The target is the plasmid stabilisation system protein from Methylomusa anaerophila.

Target sequence: MVRYKLLIRKGALRQLESIVDYIAQDRPQVAQLQADKILDTIQLLDEFPFMGPITRDPKLAKKNYRVLPVEEYLVLYLINEDEDTVIVERILSAKQYSYYL

Starting antibody Fv, numbered sequentially along each chain: VH: EVQLQESGPSLVKPSQTLSLTCSVTGDSIEGVFWSWIRKFPGNKLEYMGYILSEDNIKYHPSLKSRISITRDTSKNQHYLQLSSVTTEDTATYYCANQSYGYWGEGTLVTVSA VL: DIVLTQSPATLSVTPGDSVSLSCRASQSVDFFFHWYQQKSHESPRLLIKYATTLQSGIPSRFSGSGSGTDFTLSINSVETEDFGMYFCQQSYGNVWTFGGGTKLEIK

The two are predicted to dock like this:
């Protein structure tokens, strides 16, 4: 069994921070829960890198971008099979980017 | 994997400022709740505060007048400053990642003349 | 502040026994409730988050139950490596707090 390395781009981390900051203004415990759900789902990619389907966006699909929904958010990522590495590129609102699914 | 290491002086004089650094490897400083917690003699734990971002920092009310939690994301470091310390601040100080439940090794800080 | 009261303060058991540790909150914390273990000379580690969710790398003999004000950590067939301190923690209120701890020790 191959365990993939996980790389989360700084841009994706800032996107997660922005999501969590917005929720935390009123409900810090809900913000923590949301952050945990997203990060726990990303962590699964070390064992199941292909669990997210190829995005339905044609331009990104040609580049083999994969998408994982996590409630009202989605995780956009790539797999580098030669280096056994998953690269999380973006964490986005599923409502705004529903066409990626 | 995320690893955390506290560093700073082990002895601080009363009325001085206690300053500690948490160094994080594994590049997960941003977007999660990062905490400072201390353990007093007698195994009592006190949650001192957390930082999510510069706009979202929370302190225990009893410490609010003397505590500062900051970060430097370029260095993957979090910082604790506690001013005007007394012997009652003697404790083992931990930094922690709330999402993964990882705590640093802890550093004993003794406040003594 | 939300006070968490852990009982018993000390629990003496023989390896192989099954045990339950209790934590009661002074007001409802819903499921924003977590369990930590601290062994001698080690840092605390998270066992259970959100009352029932077992963390990666934690043996399946550990489980959590409860919601609101009454929470239980269960260990089925205690192993020698399980002895140490157990702390509950709530993250519902504006001030996050810990319980006083339960010491699990060998009989």
């Amino acid at each position: 069994m191959v365990r993939y390395k996980l790389l989360i781009r700084k841009g994706a981390l800032r996107q997660l921070e922005s999501i969590v900051d917005y929720i935390a203004q009123d409900r810090p415990q809900v913000a923590q829960l949301q952050a945990d759900k997203i990060l726990d789902t990303i962590q699964l990619l070390d064992e199941f890198p292909f669990m997210g389907p190829i995005t339905r966006d044609p331009k990104l699909a040609k580049k083999n971008y994969r998408v994982l929904p996590v409630e009202e958010y989605l995780v956009l990522y790539l797999i580098n099979e030669d280096e056994d590495t998953v690269i999380v590129e973006r964490i986005l609102s599923a409502k705004q980017y529903s066409y990626y699914l | 994997e995320v690893q955390l290491q506290e560093s700073g002086p082990s002895l601080v004089k009363p009325s001085q400022t206690l300053s500690l650094t948490c160094s994080v490897t594994g590049d997960s400083i941003e977007g999660v709740f990062w905490s400072w917690i201390r353990k007093f003699p007698g195994n009592k734990l006190e949650y001192m505060g957390y930082i999510l971002s510069e706009d979202n920092i929370k302190y225990h009310p009893s410490l609010k007048s003397r505590i500062s939690i900051t970060r430097d994301t370029s260095k993957n470091q979090h910082y604790l400053q506690l001013s005007s310390v007394t012997t009652e601040d003697t404790a083992t100080y931990y930094c922690a990642n709330q999402s993964y439940g990882y705590w640093g090794e802890g550093t004993l800080v003794t406040v003594s003349a | 502040d939300i006070v968490l009261t852990q009982s018993p303060a000390t629990l003496s058991v023989t390896p192989g026994d099954s045990v339950s540790l209790s934590c009661r909150a002074s007001q409802s914390v819903d499921f924003f409730f977590h369990w930590y273990q601290q062994k001698s000379h080690e840092s605390p580690r998270l066992l259970i988050k959100y009352a029932t969710t077992l963390q990666s790398g934690i043996p399946s003999r550990f489980s959590g139950s409860g919601s609101g004000t009454d929470f239980t950590l269960s260990i089925n067939s205690v192993e020698t490596e399980d002895f140490g301190m157990y702390f509950c923690q709530q993250s519902y209120g504006n001030v996050w707090t810990f319980g006083g701890g339960t010491k699990l020790e060998i009989k």

All structures and outcomes here are computed predictions, and none has been checked by experiment.

Problem: Light-chain Phe32 rests against target Gln29 and Leu33. What does F32T do?

Solution: The mutant is a poorer predicted binder. Threonine only grazes Gln29, the antibody repositions, and heavy-chain Asn56 loses its hydrogen bond to target Asp21. The ring probably provides nonpolar coverage that threonine cannot.

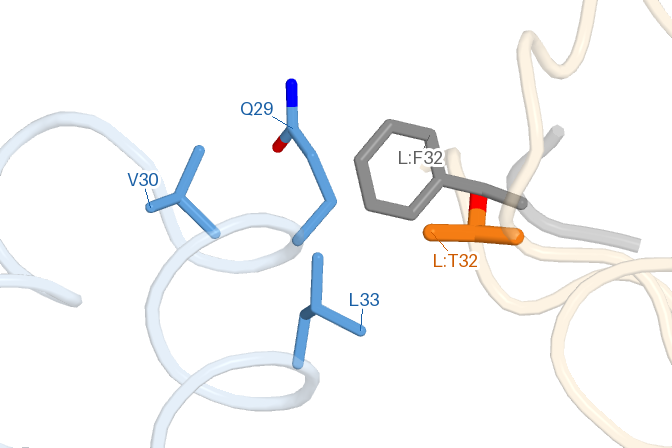
Light-chain F32T, old side chain gray and new one orange, with target Gln29, Val30 and Leu33 in blue. In every panel, a dashed line is a polar contact in that particular model; the text follows the consensus of the predictions, so the two can differ.

Problem: Heavy-chain Glu30 brushes target Lys10 and Leu13, while heavy-chain Asp55 has no stable contact. How does E30L + D55R fare?

Solution: It ranks higher and becomes the best design so far. Leu30 settles against target Leu13, Arg55 forms a salt bridge with target Asp21, and the heavy-chain Gly31 backbone hydrogen-bonds to target Glu17. Both hydrophobic contact and charge pairing could contribute.

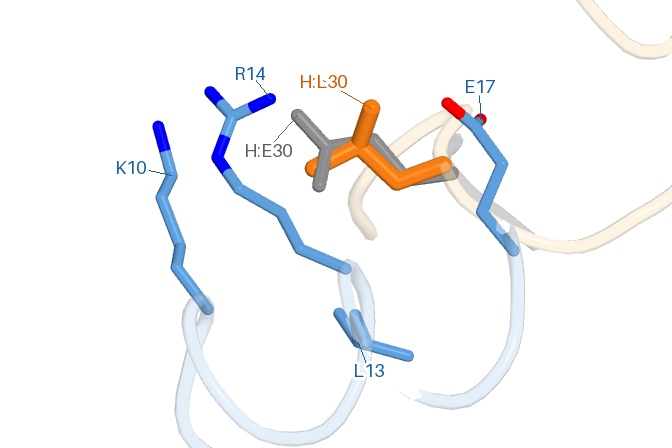
Heavy-chain E30L with target Lys10, Leu13, Arg14 and Glu17.

Problem: Heavy-chain Tyr50 just reaches target Pro28. What follows from Y50H?

Solution: The substitution is predicted to be neutral and is not kept. Histidine makes no lasting contact, suggesting that this peripheral position contributes little.

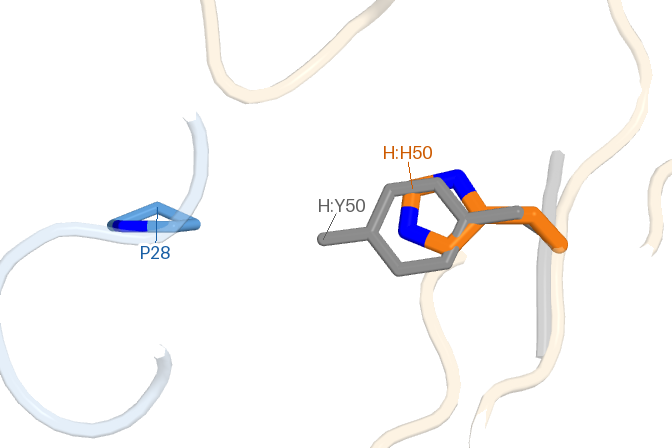
Heavy-chain Y50H with target Pro28.

Problem: In the heavy chain, Leu30 contacts target Leu13, Phe33 covers target Val20, Ala31 and Gln32, and Tyr50 skims target Pro28. What is the effect of L30T + F33L + Y50L?

Solution: The predicted effect is negative. Thr30 reaches target Leu13, Arg14 and Glu17, but Leu33 retains only Gln32 and Leu50 sits clear of the target. Uncovering nonpolar Val20 and Ala31 is a plausible cost, though no substitution is isolated.

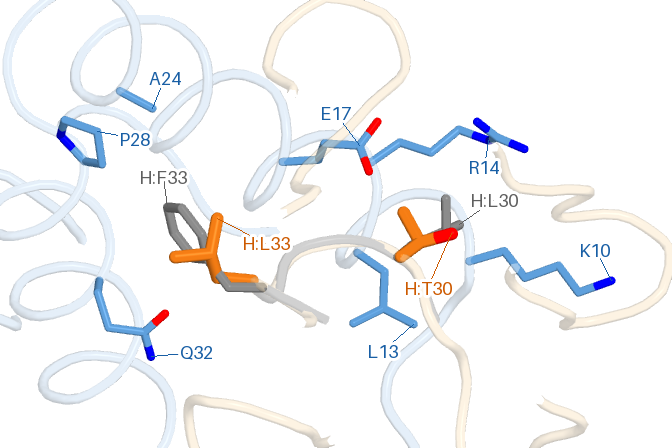
Heavy-chain L30T + F33L with target Leu13, Arg14, Glu17 and Gln32.

Problem: Heavy-chain Phe33 covers target Val20, Ala31 and Gln32. Light-chain Tyr50 lies against and hydrogen-bonds to target Leu33 and Asp36, and light-chain Tyr92 grazes target Gln29. What about heavy-chain F33L + light-chain Y50S + Y92H?

Solution: The mutant ranks far lower. Its placement on the target is too uncertain to read contacts from. Removing two well-engaged aromatic rings together may leave too little to anchor it.

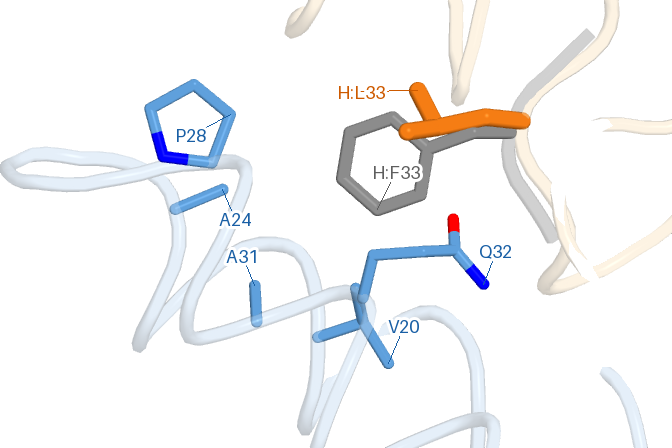
Heavy-chain F33L with target Val20, Ala31 and Gln32.

Problem: How does heavy-chain F33T alone compare, replacing the ring that meets target Val20, Ala31 and Gln32?

Solution: It is predicted to be deleterious. Threonine hydrogen-bonds to Gln32 but leaves Val20 and Ala31, and heavy-chain Gly31 loses its bond to target Glu17. One polar contact apparently cannot replace the ring's broad surface.

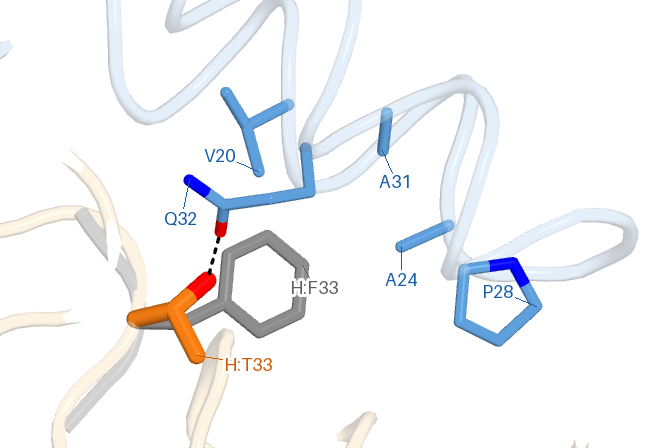
Heavy-chain F33T with target Val20, Ala31 and Gln32.

Problem: What happens with heavy-chain F33Y at that same patch of target Val20, Ala31 and Gln32?

Solution: The ranking is essentially unchanged, so phenylalanine stays. Tyrosine still covers Val20 and Gln32. Set beside the leucine and threonine mutants, this suggests a preference for an aromatic ring, with or without a hydroxyl.

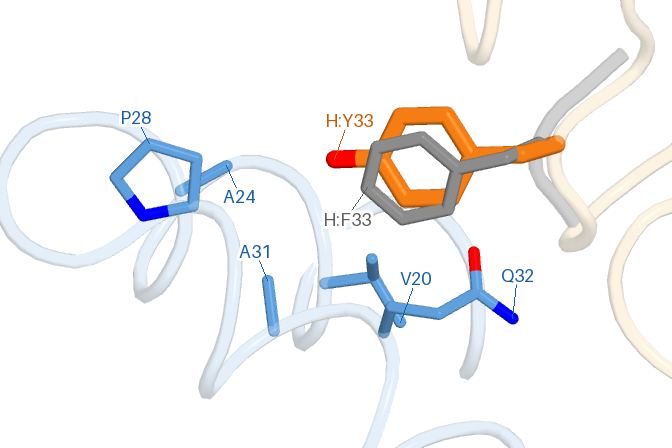
Heavy-chain F33Y with target Val20, Ala31 and Gln32.

Problem: Heavy-chain Val32 makes marginal contact with target Leu39, and light-chain Phe31 leans on target Leu33. What comes of heavy-chain V32W + light-chain F31Y?

Solution: This is a poorer predicted binder. Trp32 engages Leu39 more fully and Tyr31 keeps Leu33, while heavy-chain Asn56 leaves target Ala24. These contacts do not clearly explain the decline.

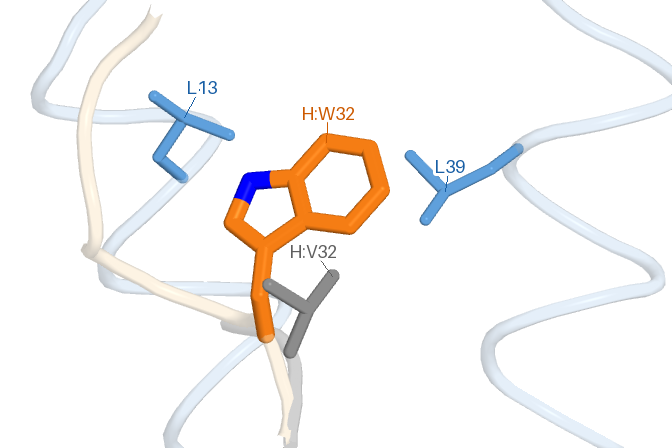
Heavy-chain V32W with target Leu13 and Leu39.

Problem: Light-chain Tyr92 lightly touches target Gln29. What does Y92N do?

Solution: The substitution is predicted to be beneficial and is carried forward. Asparagine touches Gln29 just as lightly, so the contacts offer no explanation. A smaller polar side chain may simply suit this edge better.

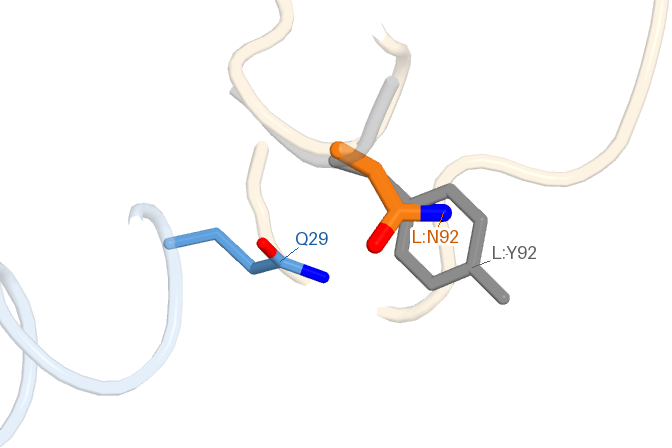
Light-chain Y92N with target Gln29.

Problem: Heavy-chain Tyr100 grazes target Leu39, light-chain Tyr50 grips target Leu33 and Asp36, and light-chain Ser91 brushes target Gln29. How does heavy-chain Y100L + light-chain Y50D + S91R fare?

Solution: The predicted effect is strongly negative. The antibody moves, leaving Asp50 near the similarly charged target Asp46 and Glu47. Leu100 has no stable contact, Arg91 skims target Gln43 and Asp46, and heavy-chain Ser99 loses its hydrogen bond to target Asp36. Placing an acid opposite Asp36 may drive the move, though the other substitutions could contribute.

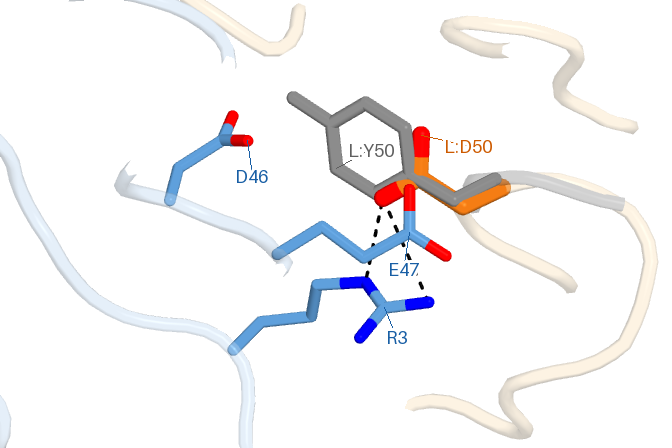
Light-chain Y50D, with the old binder laid onto the new pose, beside target Arg3, Asp46 and Glu47.

Problem: In the heavy chain, Phe33 now meets target Pro28, Ala31 and Gln32, Leu52 contacts target Val20 and Asp21, and Tyr100 grazes target Leu39. What is the result of F33Y + L52F + Y100N?

Solution: The mutant is a better predicted binder and becomes the best design so far. Tyr33 covers target Val20 and Gln32, Phe52 spans target Glu17, Val20 and Asp21, and Asn100 makes no persistent contact. Since F33Y alone was neutral earlier, the wider reach of Phe52 is a plausible contributor, but it is not tested separately.

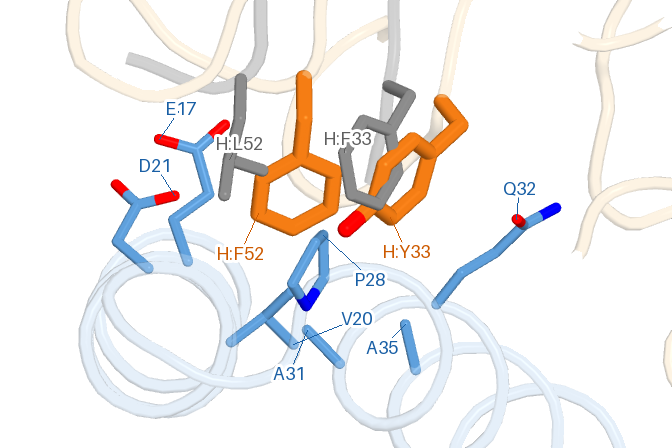
Heavy-chain F33Y + L52F with target Glu17, Val20, Asp21 and Gln32.

Problem: Light-chain Phe33 has no regular contact with the target. What follows from F33L?

Solution: The ranking holds level, and the substitution is not adopted. Leucine also stays off the target, which probably explains the tolerance.

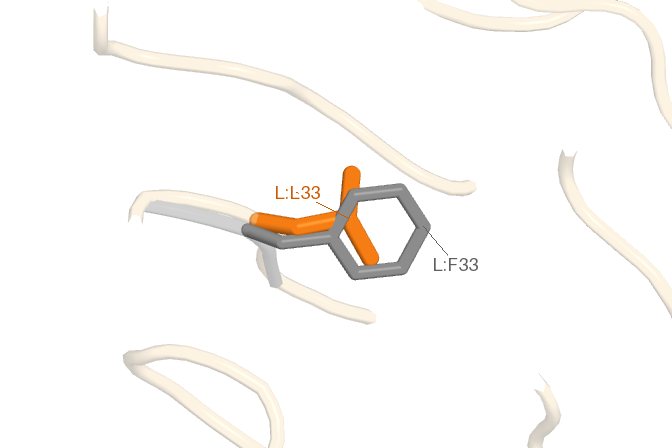
Light-chain F33L, with no target residue near enough to draw.

Problem: Heavy-chain Ser53 hydrogen-bonds to target Asp21. Light-chain Phe31 rests on target Leu33, and light-chain Tyr50 contacts Leu33 and hydrogen-bonds to target Asp36. What does heavy-chain S53G + light-chain F31I + Y50D do?

Solution: It is a much poorer predicted binder. Gly53 has no hydroxyl to offer Asp21, and neither Ile31 nor Asp50 holds the target. Every mutant replacing light-chain Tyr50 falls steeply, which suggests it is an anchor, although each carries other substitutions too.

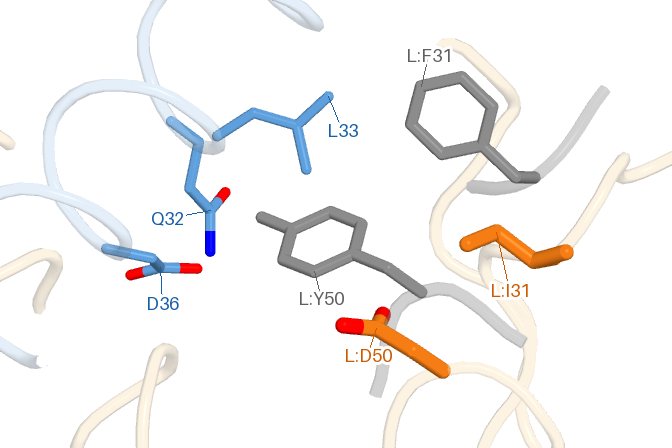
Light-chain Y50D + F31I with target Gln32, Leu33 and Asp36.

Problem: Heavy-chain Gln98 just reaches target Gln32, and light-chain Gly93 has no stable contact. How does heavy-chain Q98D + light-chain G93S compare?

Solution: The pair is predicted to be neutral and is not kept. Asp98 skims target Gln32 and Asp36, and Ser93 stays clear. Light-chain Lys49 switches its salt bridge from target Asp40 to Asp36, perhaps an even trade.

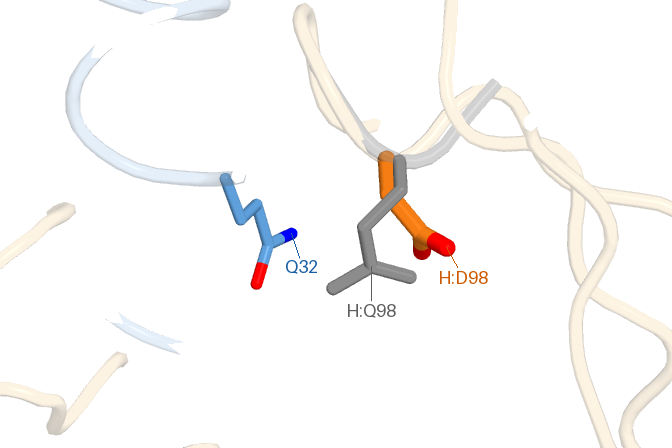
Heavy-chain Q98D with target Gln32.

Problem: Heavy-chain Ser28 brushes target Leu13, while heavy-chain Phe52 spans target Glu17, Val20 and Asp21. What is the effect of S28P + F52L?

Solution: The mutant ranks lower. Pro28 makes no lasting contact and Leu52 gives up Glu17. Heavy-chain Leu30 loses target Lys10 and Leu13, and heavy-chain Gly31 loses its bond to Glu17, although neighboring residues gain nonpolar contacts. Proline may reshape the loop, so the loss cannot be assigned to the missing ring alone.

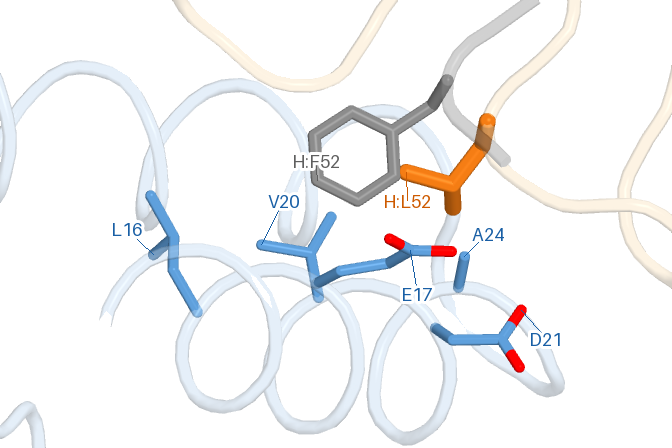
Heavy-chain F52L with target Glu17, Val20 and Asp21.

Problem: What does heavy-chain Q98D do alone, where glutamine lightly touches target Gln32?

Solution: The predicted effect is negligible, and glutamine stays. Aspartate touches Gln32 just as lightly, and light-chain Lys49 again trades target Asp40 for Asp36. So marginal a contact seems to tolerate either residue.

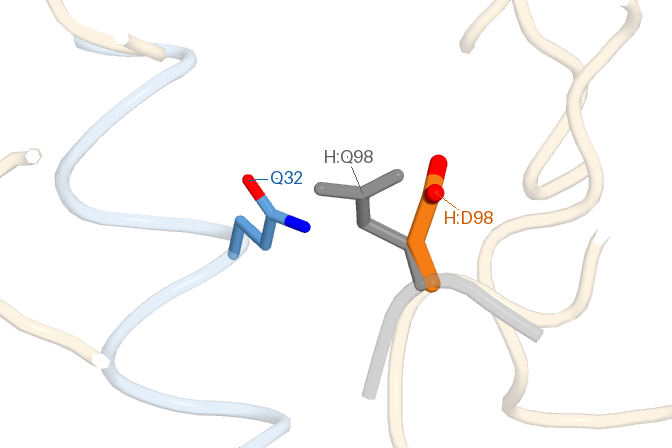
Heavy-chain Q98D with target Gln32.

Problem: And light-chain G93S alone, where glycine does not engage the target?

Solution: It ranks about the same and is not kept. Serine also makes no stable contact, consistent with a position outside the interface.

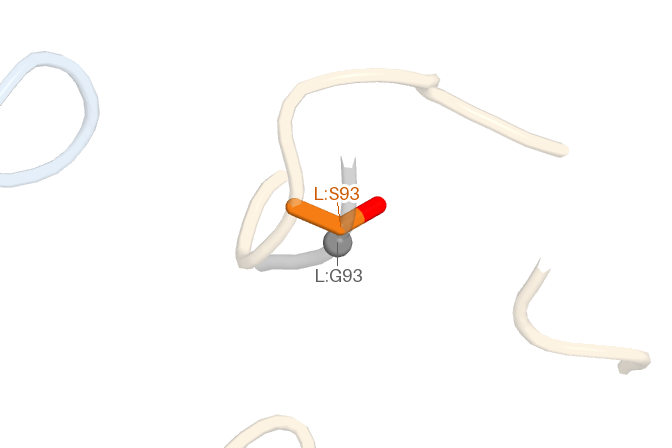
Light-chain G93S, with no target residue near enough to draw.

The best design overall carries heavy-chain E30L + F33Y + L52F + D55R + Y100N and light-chain Y92N. It is a far better predicted binder than the start, with a confidently modelled interface.

Final sequence: VH: EVQLQESGPSLVKPSQTLSLTCSVTGDSILGVYWSWIRKFPGNKLEYMGYIFSERNIKYHPSLKSRISITRDTSKNQHYLQLSSVTTEDTATYYCANQSNGYWGEGTLVTVSA VL: DIVLTQSPATLSVTPGDSVSLSCRASQSVDFFFHWYQQKSHESPRLLIKYATTLQSGIPSRFSGSGSGTDFTLSINSVETEDFGMYFCQQSNGNVWTFGGGTKLEIK

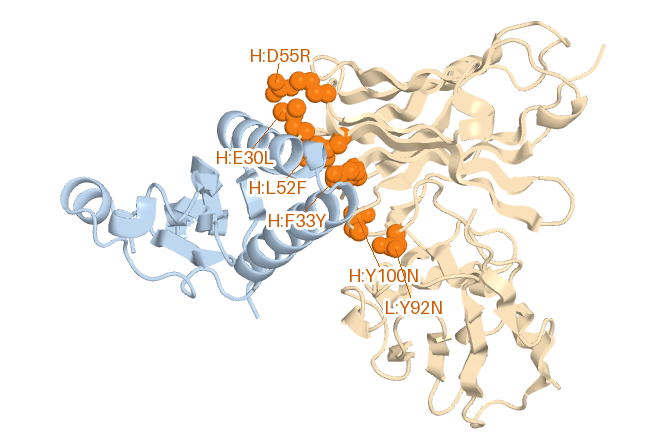
The final complex, with the target pale blue, the binder pale orange and side chains that differ from the start as orange spheres.

On this helical surface, the predictions favor nonpolar coverage combined with polar partners for the target's acids. In the heavy chain, that means leucine at 30 against target Leu13, an aromatic ring at 33 over target Val20 and Gln32, and probably phenylalanine at 52 across target Glu17, Val20 and Asp21. In the light chain, Phe31 and Tyr50 cover target Leu33, Phe32 meets target Gln29, and Trp96 meets target Gln32.

Among the target's acids, Glu17 pairs with heavy-chain Arg71 and the Gly31 backbone, Asp21 with heavy-chain Ser53, Asp36 with heavy-chain Ser99 and light-chain Tyr50, and Asp40 with light-chain Lys49. The salt bridge from heavy-chain Arg55 is not among the final contacts, so its role is less certain. At the edge, asparagine is favored over tyrosine at light-chain 92.

The predictions argue against smaller, nonaromatic side chains at heavy-chain 33 and light-chain 32 and, on evidence from combined substitutions, against replacing light-chain Tyr50 with serine or aspartate.